# Shaping a minibinder to a bacterial NIPSNAP domain protein

The starting design is a helical minibinder of 79 residues, set against a bacterial protein that contains a NIPSNAP domain. All structures and effects below are a structural model's predictions, plausible but untested by experiment.

Target sequence: MFYEMRTYTVKIGKLANYIKLFEDVGLPIISKYSKLIGYWQTESGELNQVIHIWEYDSLDVRVKKRQQLYQDKRWLTDFIPLALPMLEKQESRILVPSSFSPIK

Starting binder: SEEEEEFEKLKKELQGKSEKERGKIIIEKMKELGADISDEEEVFEKIKPFVNVMAQPDFEFGLQKAIVNLIIEIIRKKQ

A model of the two together, with the target as the first chain:
């Protein structure tokens, strides 16, 4: 399995609103295409961040699933216009698990 | 690619602009792409949710392309 860790820096004062919007609107949509492993907010260090990890069968599957997500009109009309203006920064890392990892 | 460069150019043009200025820029771009726009104020109100999103610095090309296509579709359906 391949994993994508996404780290978003959220504008000061918007973190709770962003997480609520994701829970209510974003998650039901993106779950049609991608499997969520975990969703966290930072408690120390760099504050006002969410970190979330997604599982894919392969990198090719990830490309196809994200293309399908980007063609989902609910994603484009109901989530993105409200969500992206709350963000300051987006980072992504592709993770390849070690053989001993509990998630692999 | 040339398409990725065109979208990056548009994104940069929208930065530092008001919502209204962004709407005008996007409408002019849609006209250049062949959109027939009879009522710019009405079209602006329909695309308004997207004009600030189009200016975001971390906006992925695939998502930007999808939003541009949706804007064209909105213009065609409204008219």
């Amino acid at each position: 399995m391949f994993y994508e860790m996404r780290t978003y820096t959220v504008k000061i004062g918007k973190l709770a609103n962003y997480i609520k919007l994701f829970e209510d609107v974003g998650l039901p949509i993106i779950s049609k295409y991608s499997k969520l492993i975990g969703y966290w907010q930072t408690e120390s260090g760099e504050l006002n961040q969410v970190i979330h990890i997604w599982e894919y069968d392969s990198l090719d599957v990830r490309v196809k699933k994200r293309q399908q997500l980007y063609q989902d009109k609910r994603w484009l009309t109901d989530f993105i216009p409200l969500a992206l203006p709350m963000l300051e920064k987006q980072e992504s890392r592709i993770l390849v698990p070690s053989s001993f990892s509990p998630i692999k | 690619s040339e398409e990725e460069e065109e979208f990056e150019k548009l994104k940069k043009e929208l930065q530092g602009k008001s919502e209204k200025e962004r709407g005008k820029i996007i409408i002019e771009k849609m006209k250049e792409l062949g959109a027939d726009i009879s009522d710019e104020e009405e079209v602006f109100e329909k695309i308004k949710p997207f004009v600030n999103v189009m200016a975001q610095p971390d906006f992925e090309f695939g998502l930007q392309k999808a939003i541009v296509n949706l804007i064209i579709e909105i213009i065609r359906k409204k008219q």

From the binder's third helix, Phe50 lies against the target's Thr77 and Pro81, and Val53 against Ile80 and Pro81. In the following loop, Asp58 hydrogen-bonds to the backbone of target Gln90, and Phe59 touches target Leu84. The binder's Glu60 forms salt bridges with the target's Arg6 and Arg66 and a hydrogen bond with its Tyr70.

The fourth helix lays Leu63, Ala66, Ile67 and Leu70 across target Tyr70, Lys73, Leu76 and Ile80, while its Glu73 pairs with that lysine. Each new design changes binder residues in the working design, the best so far, and is compared with it.

## The two contact helices and the loop between them

What happens when Ile67, in the fourth helix, changes to Asp? The change is predicted to weaken binding. The isoleucine rests on the target's Leu76, and with aspartate the model cannot place the binder reliably. A likely reason is that a charge beside a nonpolar surface loses water without finding a partner. Ile67 stays.

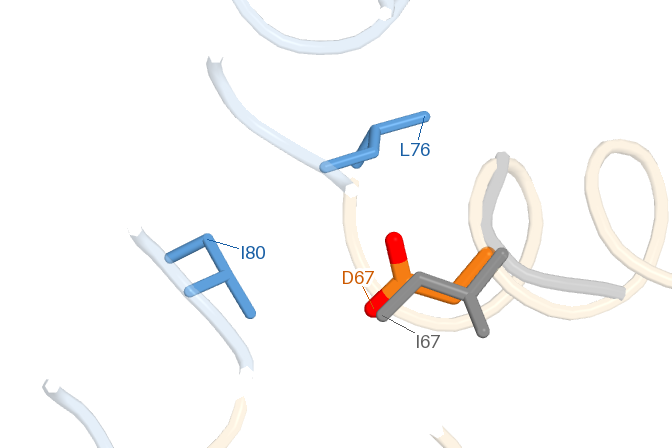
Ile67 to Asp near target Leu76 and Ile80, overlaid on the earlier pose, with the old side chain gray, the new one orange and target residues blue. Dashes in these pictures mark polar contacts in a single prediction; a bond that most other predictions lack is treated as absent in the text.

How does the binder respond to Asn52 to Asp, in the third helix, with Gln56 to Phe, in the loop? The pair brings a large predicted gain. Position 52 makes no lasting contact before or after. Gln56 only grazes the target's Leu84, Pro85 and Leu87, whereas phenylalanine settles against Leu84, Leu87, Lys89 and Gln90, and the binder's Asp58 now reaches Lys89 too. An aromatic ring suits leucines and the carbon stems of long polar side chains, so it is the likelier cause, though the changes are not separated. Both enter the working design.

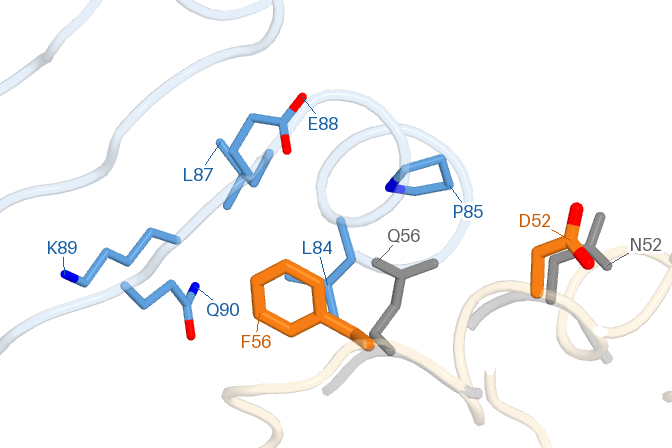
Gln56 to Phe and Asn52 to Asp, with target Leu84, Pro85 and Leu87 through Gln90.

What follows from Pro49 to Leu, in the third helix, together with Leu70 to Met and Glu73 to Phe, in the fourth? The calculation strongly disfavors them. Originally Pro49 brushes the target's Pro81, Leu70 covers Lys73 and Leu76, and Glu73 forms a salt bridge with Lys73. The new design has no dependable pose. Removing a rigid proline, reshaping a nonpolar contact or losing a charge pair could each contribute, and none of the changes is kept.

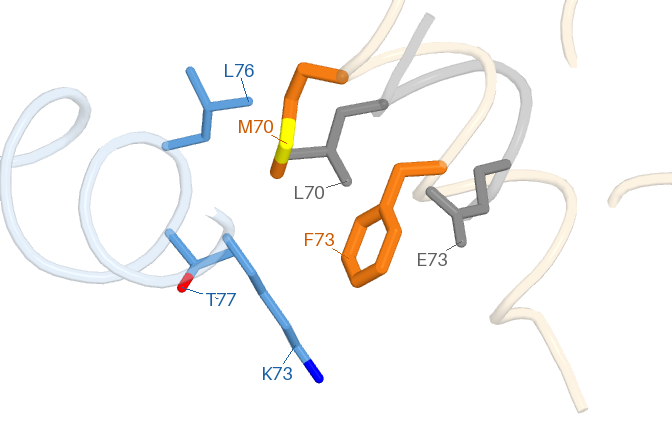
Leu70 to Met and Glu73 to Phe, with target Lys73, Leu76 and Thr77.

What does Glu60 to Arg do in the loop? A large loss is predicted. Glutamate links to the target's Arg6, Arg66 and Tyr70, but arginine holds no stable contact, probably because it brings positive charge to a positive site. The binder's Phe56 and Asp58 also leave target Lys89, and Val53 leaves Pro85. Glu60 remains.

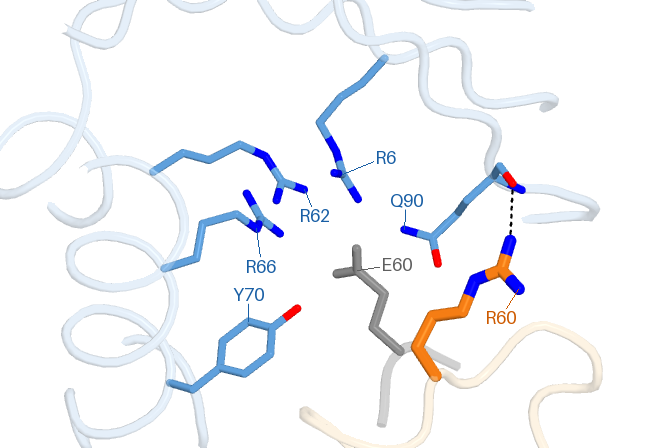
Glu60 to Arg, with target Arg6, Arg62, Arg66, Tyr70 and Gln90.

And Lys78 to Ala, at the end of the fourth helix? This change is predicted to strengthen binding. Neither residue has a lasting contact with the target, so the contacts do not explain the gain. Ala78 is carried forward.

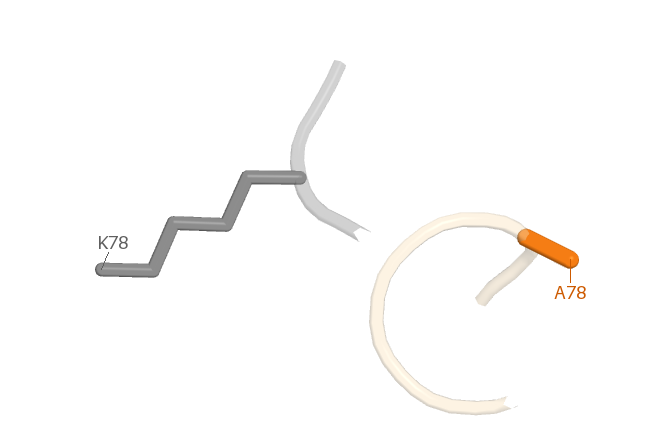
Lys78 to Ala, with the old binder overlaid on the new pose and no target residue near enough to show.

How does Phe50 to Trp fare in the third helix? The calculation favors it. In the working design, phenylalanine touches only the target's Pro81. Tryptophan covers both Thr77 and Pro81 and hydrogen-bonds to the backbone of Leu76. Its broader ring and its NH donor, which phenylalanine lacks, plausibly outweigh two lost contacts: binder Val53 with Pro81, and binder Ile67 with Leu76. Trp50 joins the working design.

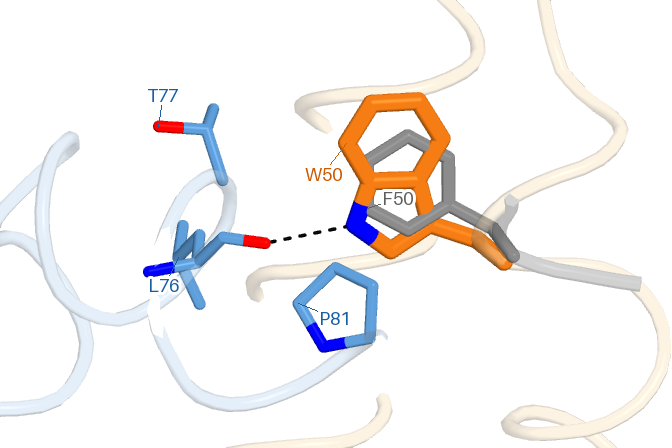
Phe50 to Trp, with target Leu76, Thr77 and Pro81.

## The binder's body and the strand-facing loop

What is the effect of Lys20 to Arg, in the second helix? Predicted binding is essentially unchanged. One positive side chain replaces another, and neither engages the target. The working design keeps lysine.

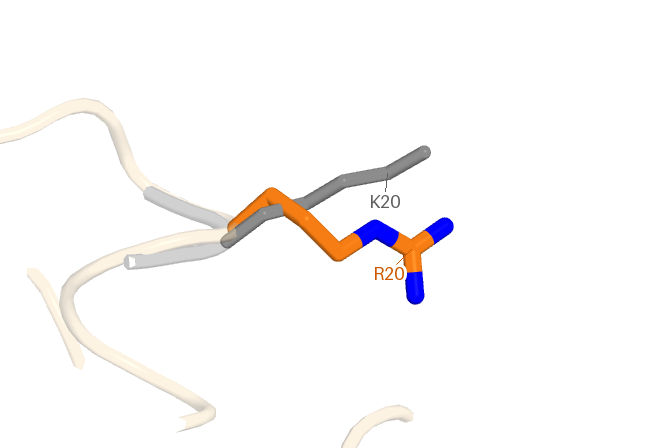
Lys20 to Arg, with no target residue close enough to draw.

What about Asp36 to Glu, in an earlier loop, with Met54 to Leu in the third helix and Phe59 to Ile in the interface loop? Together they give a predicted gain. Positions 36 and 54 have no regular contact in either form, and isoleucine gives up the contact Phe59 makes with the target's Leu84. The contacts thus leave the gain unexplained, and no single change can take the credit. All three are adopted.

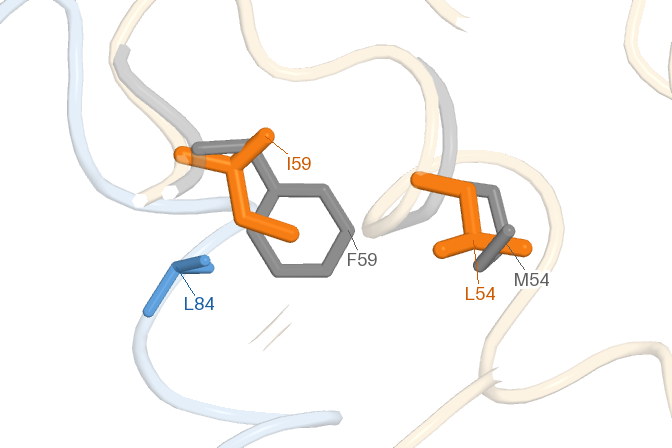
Phe59 to Ile and Met54 to Leu, with target Leu84.

What happens if Trp50 to Phe and Phe56 to Gln restore two starting residues? The reversal is predicted to weaken binding. Position 50 loses the target's Thr77 and the hydrogen bond to Leu76, retaining only Pro81. Position 56, which by now spans Leu84, Leu87, Glu88, Lys89 and Gln90, retains only Leu84. The binder's Ile67 regains Leu76, but Val53 leaves Leu84 and Asp58 leaves Lys89. The result fits a role for both larger side chains without apportioning it, and Trp50 and Phe56 stay.

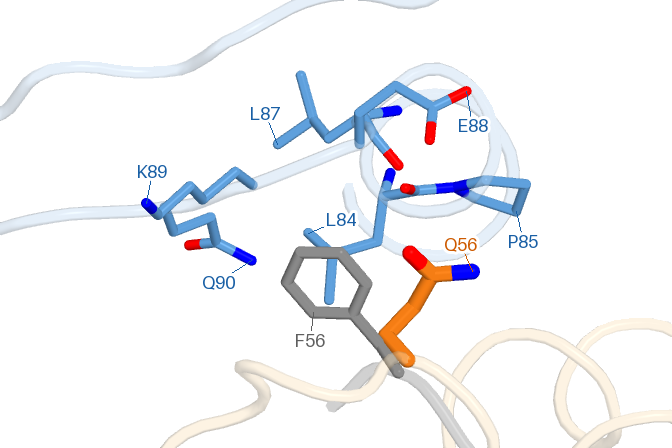
Phe56 to Gln, with target Leu84, Pro85 and Leu87 through Gln90.

How do Pro49 to Leu and Glu60 to Leu perform together? They are heavily disfavored by the calculation. Position 49 touches the target's Pro81 either way. Leu60, however, merely skims Arg6 and Tyr70, forming neither the salt bridges nor the hydrogen bond. The binder's Val53 also slips off Ile80 and Leu84, and Phe56 off Lys89. A nonpolar side chain in a charged site is the likelier problem, although the proline change may contribute. Neither is retained.

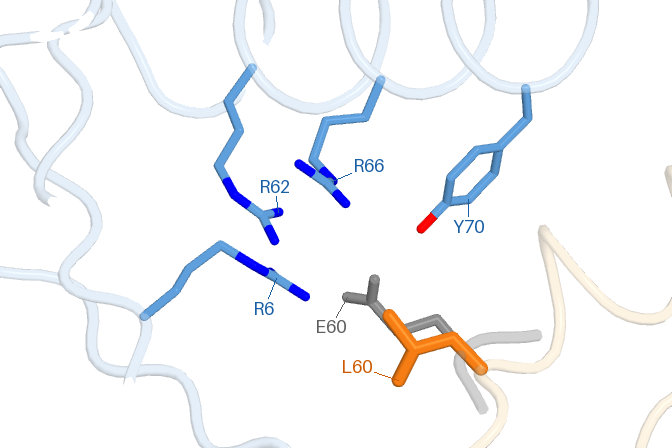
Glu60 to Leu, with target Arg6, Arg62, Arg66 and Tyr70.

What does Glu60 to Gln do alone? The result is a predicted loss. Glutamine has nearly the same shape but no charge, and it keeps only a faint contact with the target's Tyr70. The binder's Asp58 also loses its packing against Lys89 and Gln90. Charge therefore appears to matter here, with the two arginines outweighing any repulsion from the target's nearby Glu4. Glu60 is kept.

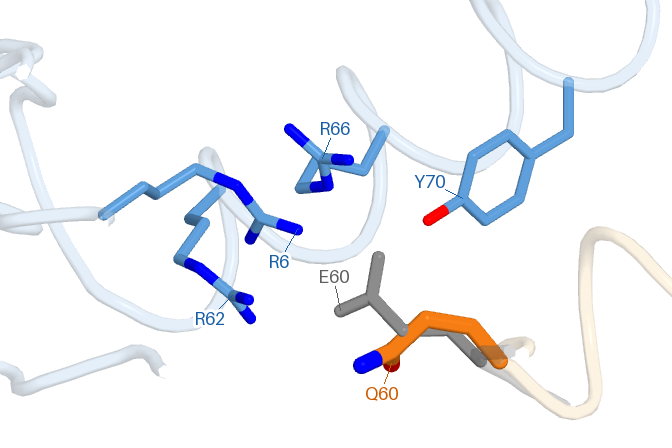
Glu60 to Gln, with target Arg6, Arg62, Arg66 and Tyr70.

What comes of Glu5 to Lys and Leu10 to Phe, in the first helix? The calculation shows no real preference. Despite a reversed charge and an added ring, neither position has a stable target contact before or after. The working design stands.

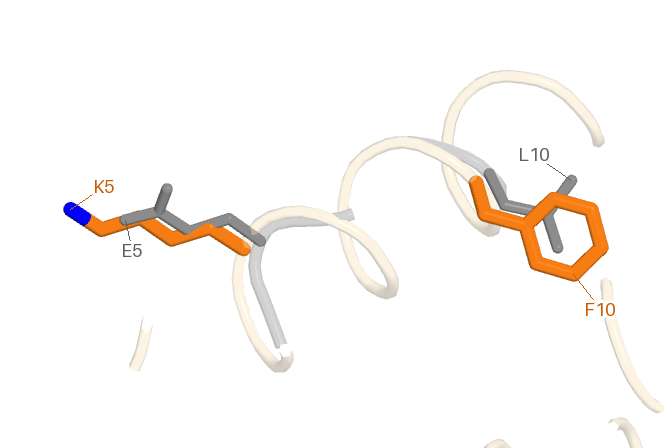
Glu5 to Lys and Leu10 to Phe, with no target residue within drawing range.

## Along the target's helices and neighboring strands

How does the binder take Phe56 to Tyr, in the loop, with Ala66 to Tyr, in the fourth helix? Binding is predicted to weaken sharply, and the model finds no reliable pose. Phe56 lies on the target's Leu84 and Leu87 through Gln90, where tyrosine would add a hydroxyl. Ala66 sits against Tyr70 and Leu76, where it would add a whole ring. Crowding at position 66 is a reasonable guess, but the hydroxyl cannot be excluded. Both changes are dropped.

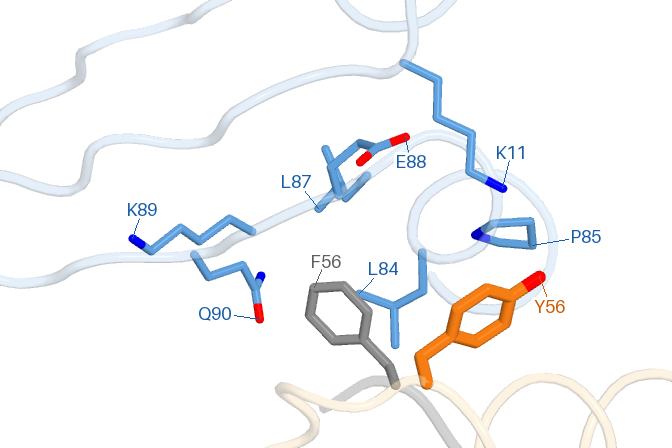
Phe56 to Tyr, with target Lys11, Leu84, Pro85 and Leu87 through Gln90.

What results from Lys20 to Arg, Ala35 to Leu in a loop, and Val53 to Ala in the third helix? Predicted binding stays about level. Positions 20 and 35 remain clear of the target. Valine touches the target's Ile80 and Leu84, and alanine keeps only Leu84. Meanwhile the binder's Asp52 reaches Pro85 and Ile59 reaches Leu84, which may make up the difference. The working design is unchanged.

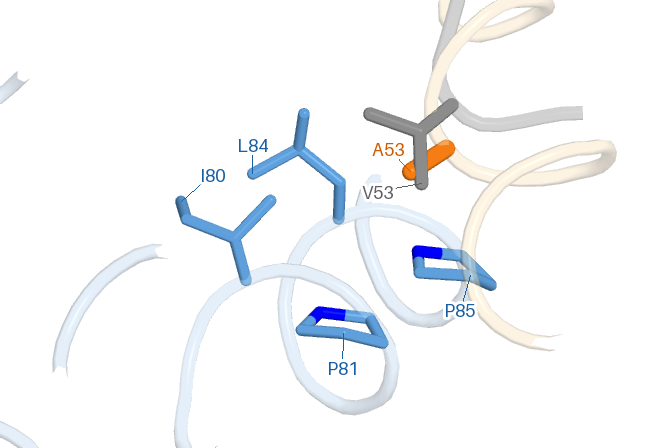
Val53 to Ala, with target Ile80, Pro81, Leu84 and Pro85.

What about Leu63 to Asn with Ala66 to Leu, both in the fourth helix? The predicted loss is large. Leu63 normally rests on the target's Tyr70 and Ile80, and Ala66 on Tyr70 and Leu76, but this design cannot be placed with confidence. Asparagine offers a polar amide to a largely nonpolar patch, and leucine may be too bulky at 66. Both designs that enlarge Ala66 lose their pose, though each carries a second change. Leu63 and Ala66 remain.

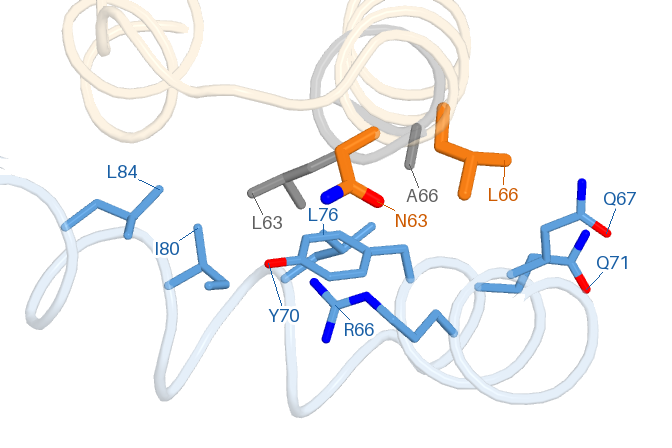
Leu63 to Asn and Ala66 to Leu, with target Arg66, Gln67, Tyr70, Gln71, Leu76, Ile80 and Leu84.

How does Val53 to Ala fare beside Asn69 to Glu, in the fourth helix? The calculation rates the pair about even with the working design. Again Ala53 loses the target's Ile80 while Asp52 picks up Pro85 and Ile59 picks up Leu84. Glu69 just reaches target Gln71, where asparagine had no regular contact, and Asp58 leaves Lys89. Position 53 seems to tolerate a smaller side chain, but neither change is adopted.

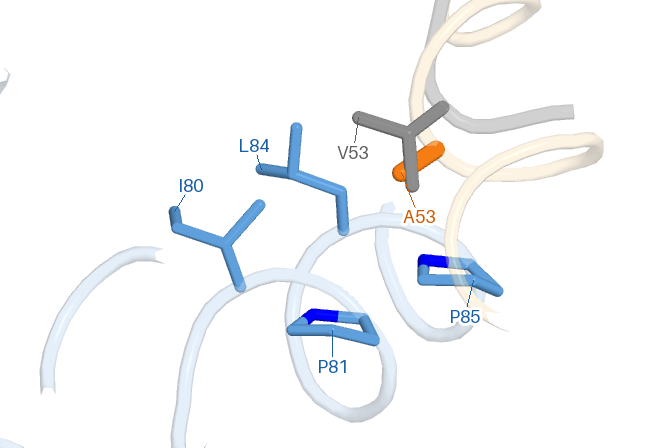
Val53 to Ala, with target Ile80, Pro81, Leu84 and Pro85.

What happens with Asp58 to Glu and Glu60 to Asp in the loop, plus Glu73 to Asp in the fourth helix? The set is disfavored by the calculation. Glu58 preserves the packing on target Lys89 and Gln90 and the backbone hydrogen bond. Glu73 no longer has a stable contact in the working design, and Asp73 only brushes target Lys73. Asp60 still bonds to Tyr70 but loses both salt bridges, and Phe56 leaves Glu88. Being one carbon shorter, aspartate probably cannot reach the arginines, though its effect is not isolated. All three changes are set aside.

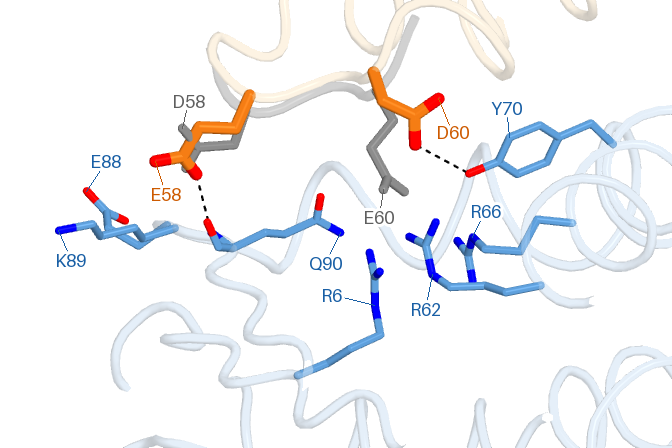
Glu60 to Asp and Asp58 to Glu, with target Arg6, Arg62, Arg66, Tyr70 and Glu88 through Gln90.

What does Trp50 to Val do? It is predicted to weaken binding greatly. Valine only grazes the target's Leu76 and Pro81, losing Thr77 and the hydrogen bond. The binder's Val53 shifts from Leu84 to Pro81, Ile67 regains Leu76, and Phe56 loses Glu88 and Lys89. Binder Lys77 also comes near the like-charged target Lys73. A small side chain apparently leaves this site unfilled and lets the binder shift. Trp50 stays.

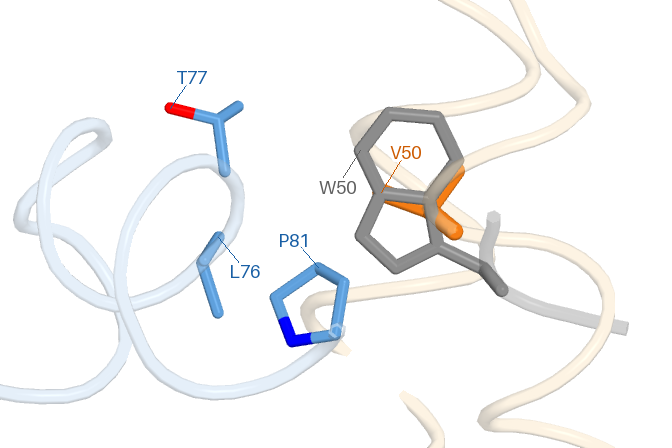
Trp50 to Val, with target Leu76, Thr77 and Pro81.

And Ala35 to Leu by itself? It makes no appreciable predicted difference. This loop position has no lasting target contact with either residue, and alanine is kept.

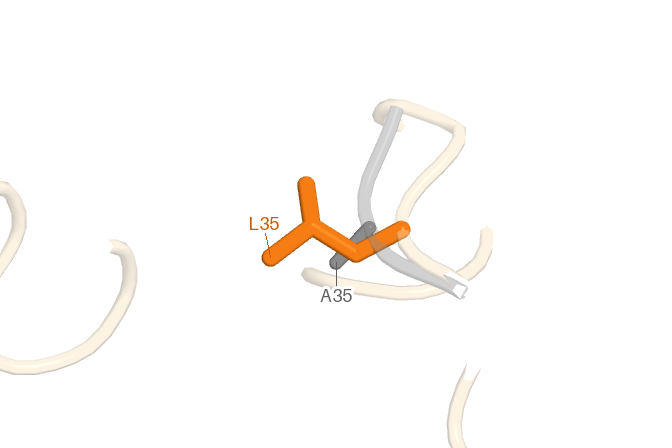
Ala35 to Leu, with no target residue near enough to show.

## What the target asks of a binder

The best design overall carries Asp36 to Glu, Phe50 to Trp, Asn52 to Asp, Met54 to Leu, Gln56 to Phe, Phe59 to Ile and Lys78 to Ala. It has a confidently modelled interface and a large predicted gain over the start.

Final binder: SEEEEEFEKLKKELQGKSEKERGKIIIEKMKELGAEISDEEEVFEKIKPWVDVLAFPDIEFGLQKAIVNLIIEIIRKAQ

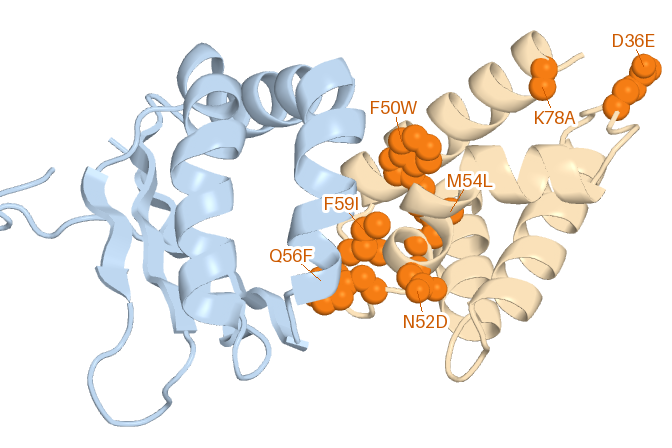
The final complex, with the target pale blue, the binder pale orange and side chains that differ from the start as orange spheres.

The predictions favor glutamate at binder position 60, with both the charge and the reach to meet the target's Arg6, Arg66 and Tyr70. They favor tryptophan at 50, covering Thr77 and Pro81 while bonding to the Leu76 backbone. Phenylalanine at 56, spread over Leu84 and Leu87 through Gln90, also appears valuable, although it is never changed alone. Beside it, either acid at 58 holds the Gln90 backbone.

Against the target's Tyr70, Lys73, Leu76 and Ile80, the favored binder surface is nonpolar: leucines at 63 and 70, with a small alanine at 66. Those preferences, like that for Pro49, rest on combined changes. Position 53 accepts valine or alanine, and the changes at 5, 10, 20 and 35 matter little.

The predictions argue against a positive, neutral or shortened side chain at 60, a small one at 50 and an acid at 67. More tentatively, they disfavor a polar residue at 63 and added bulk at 66.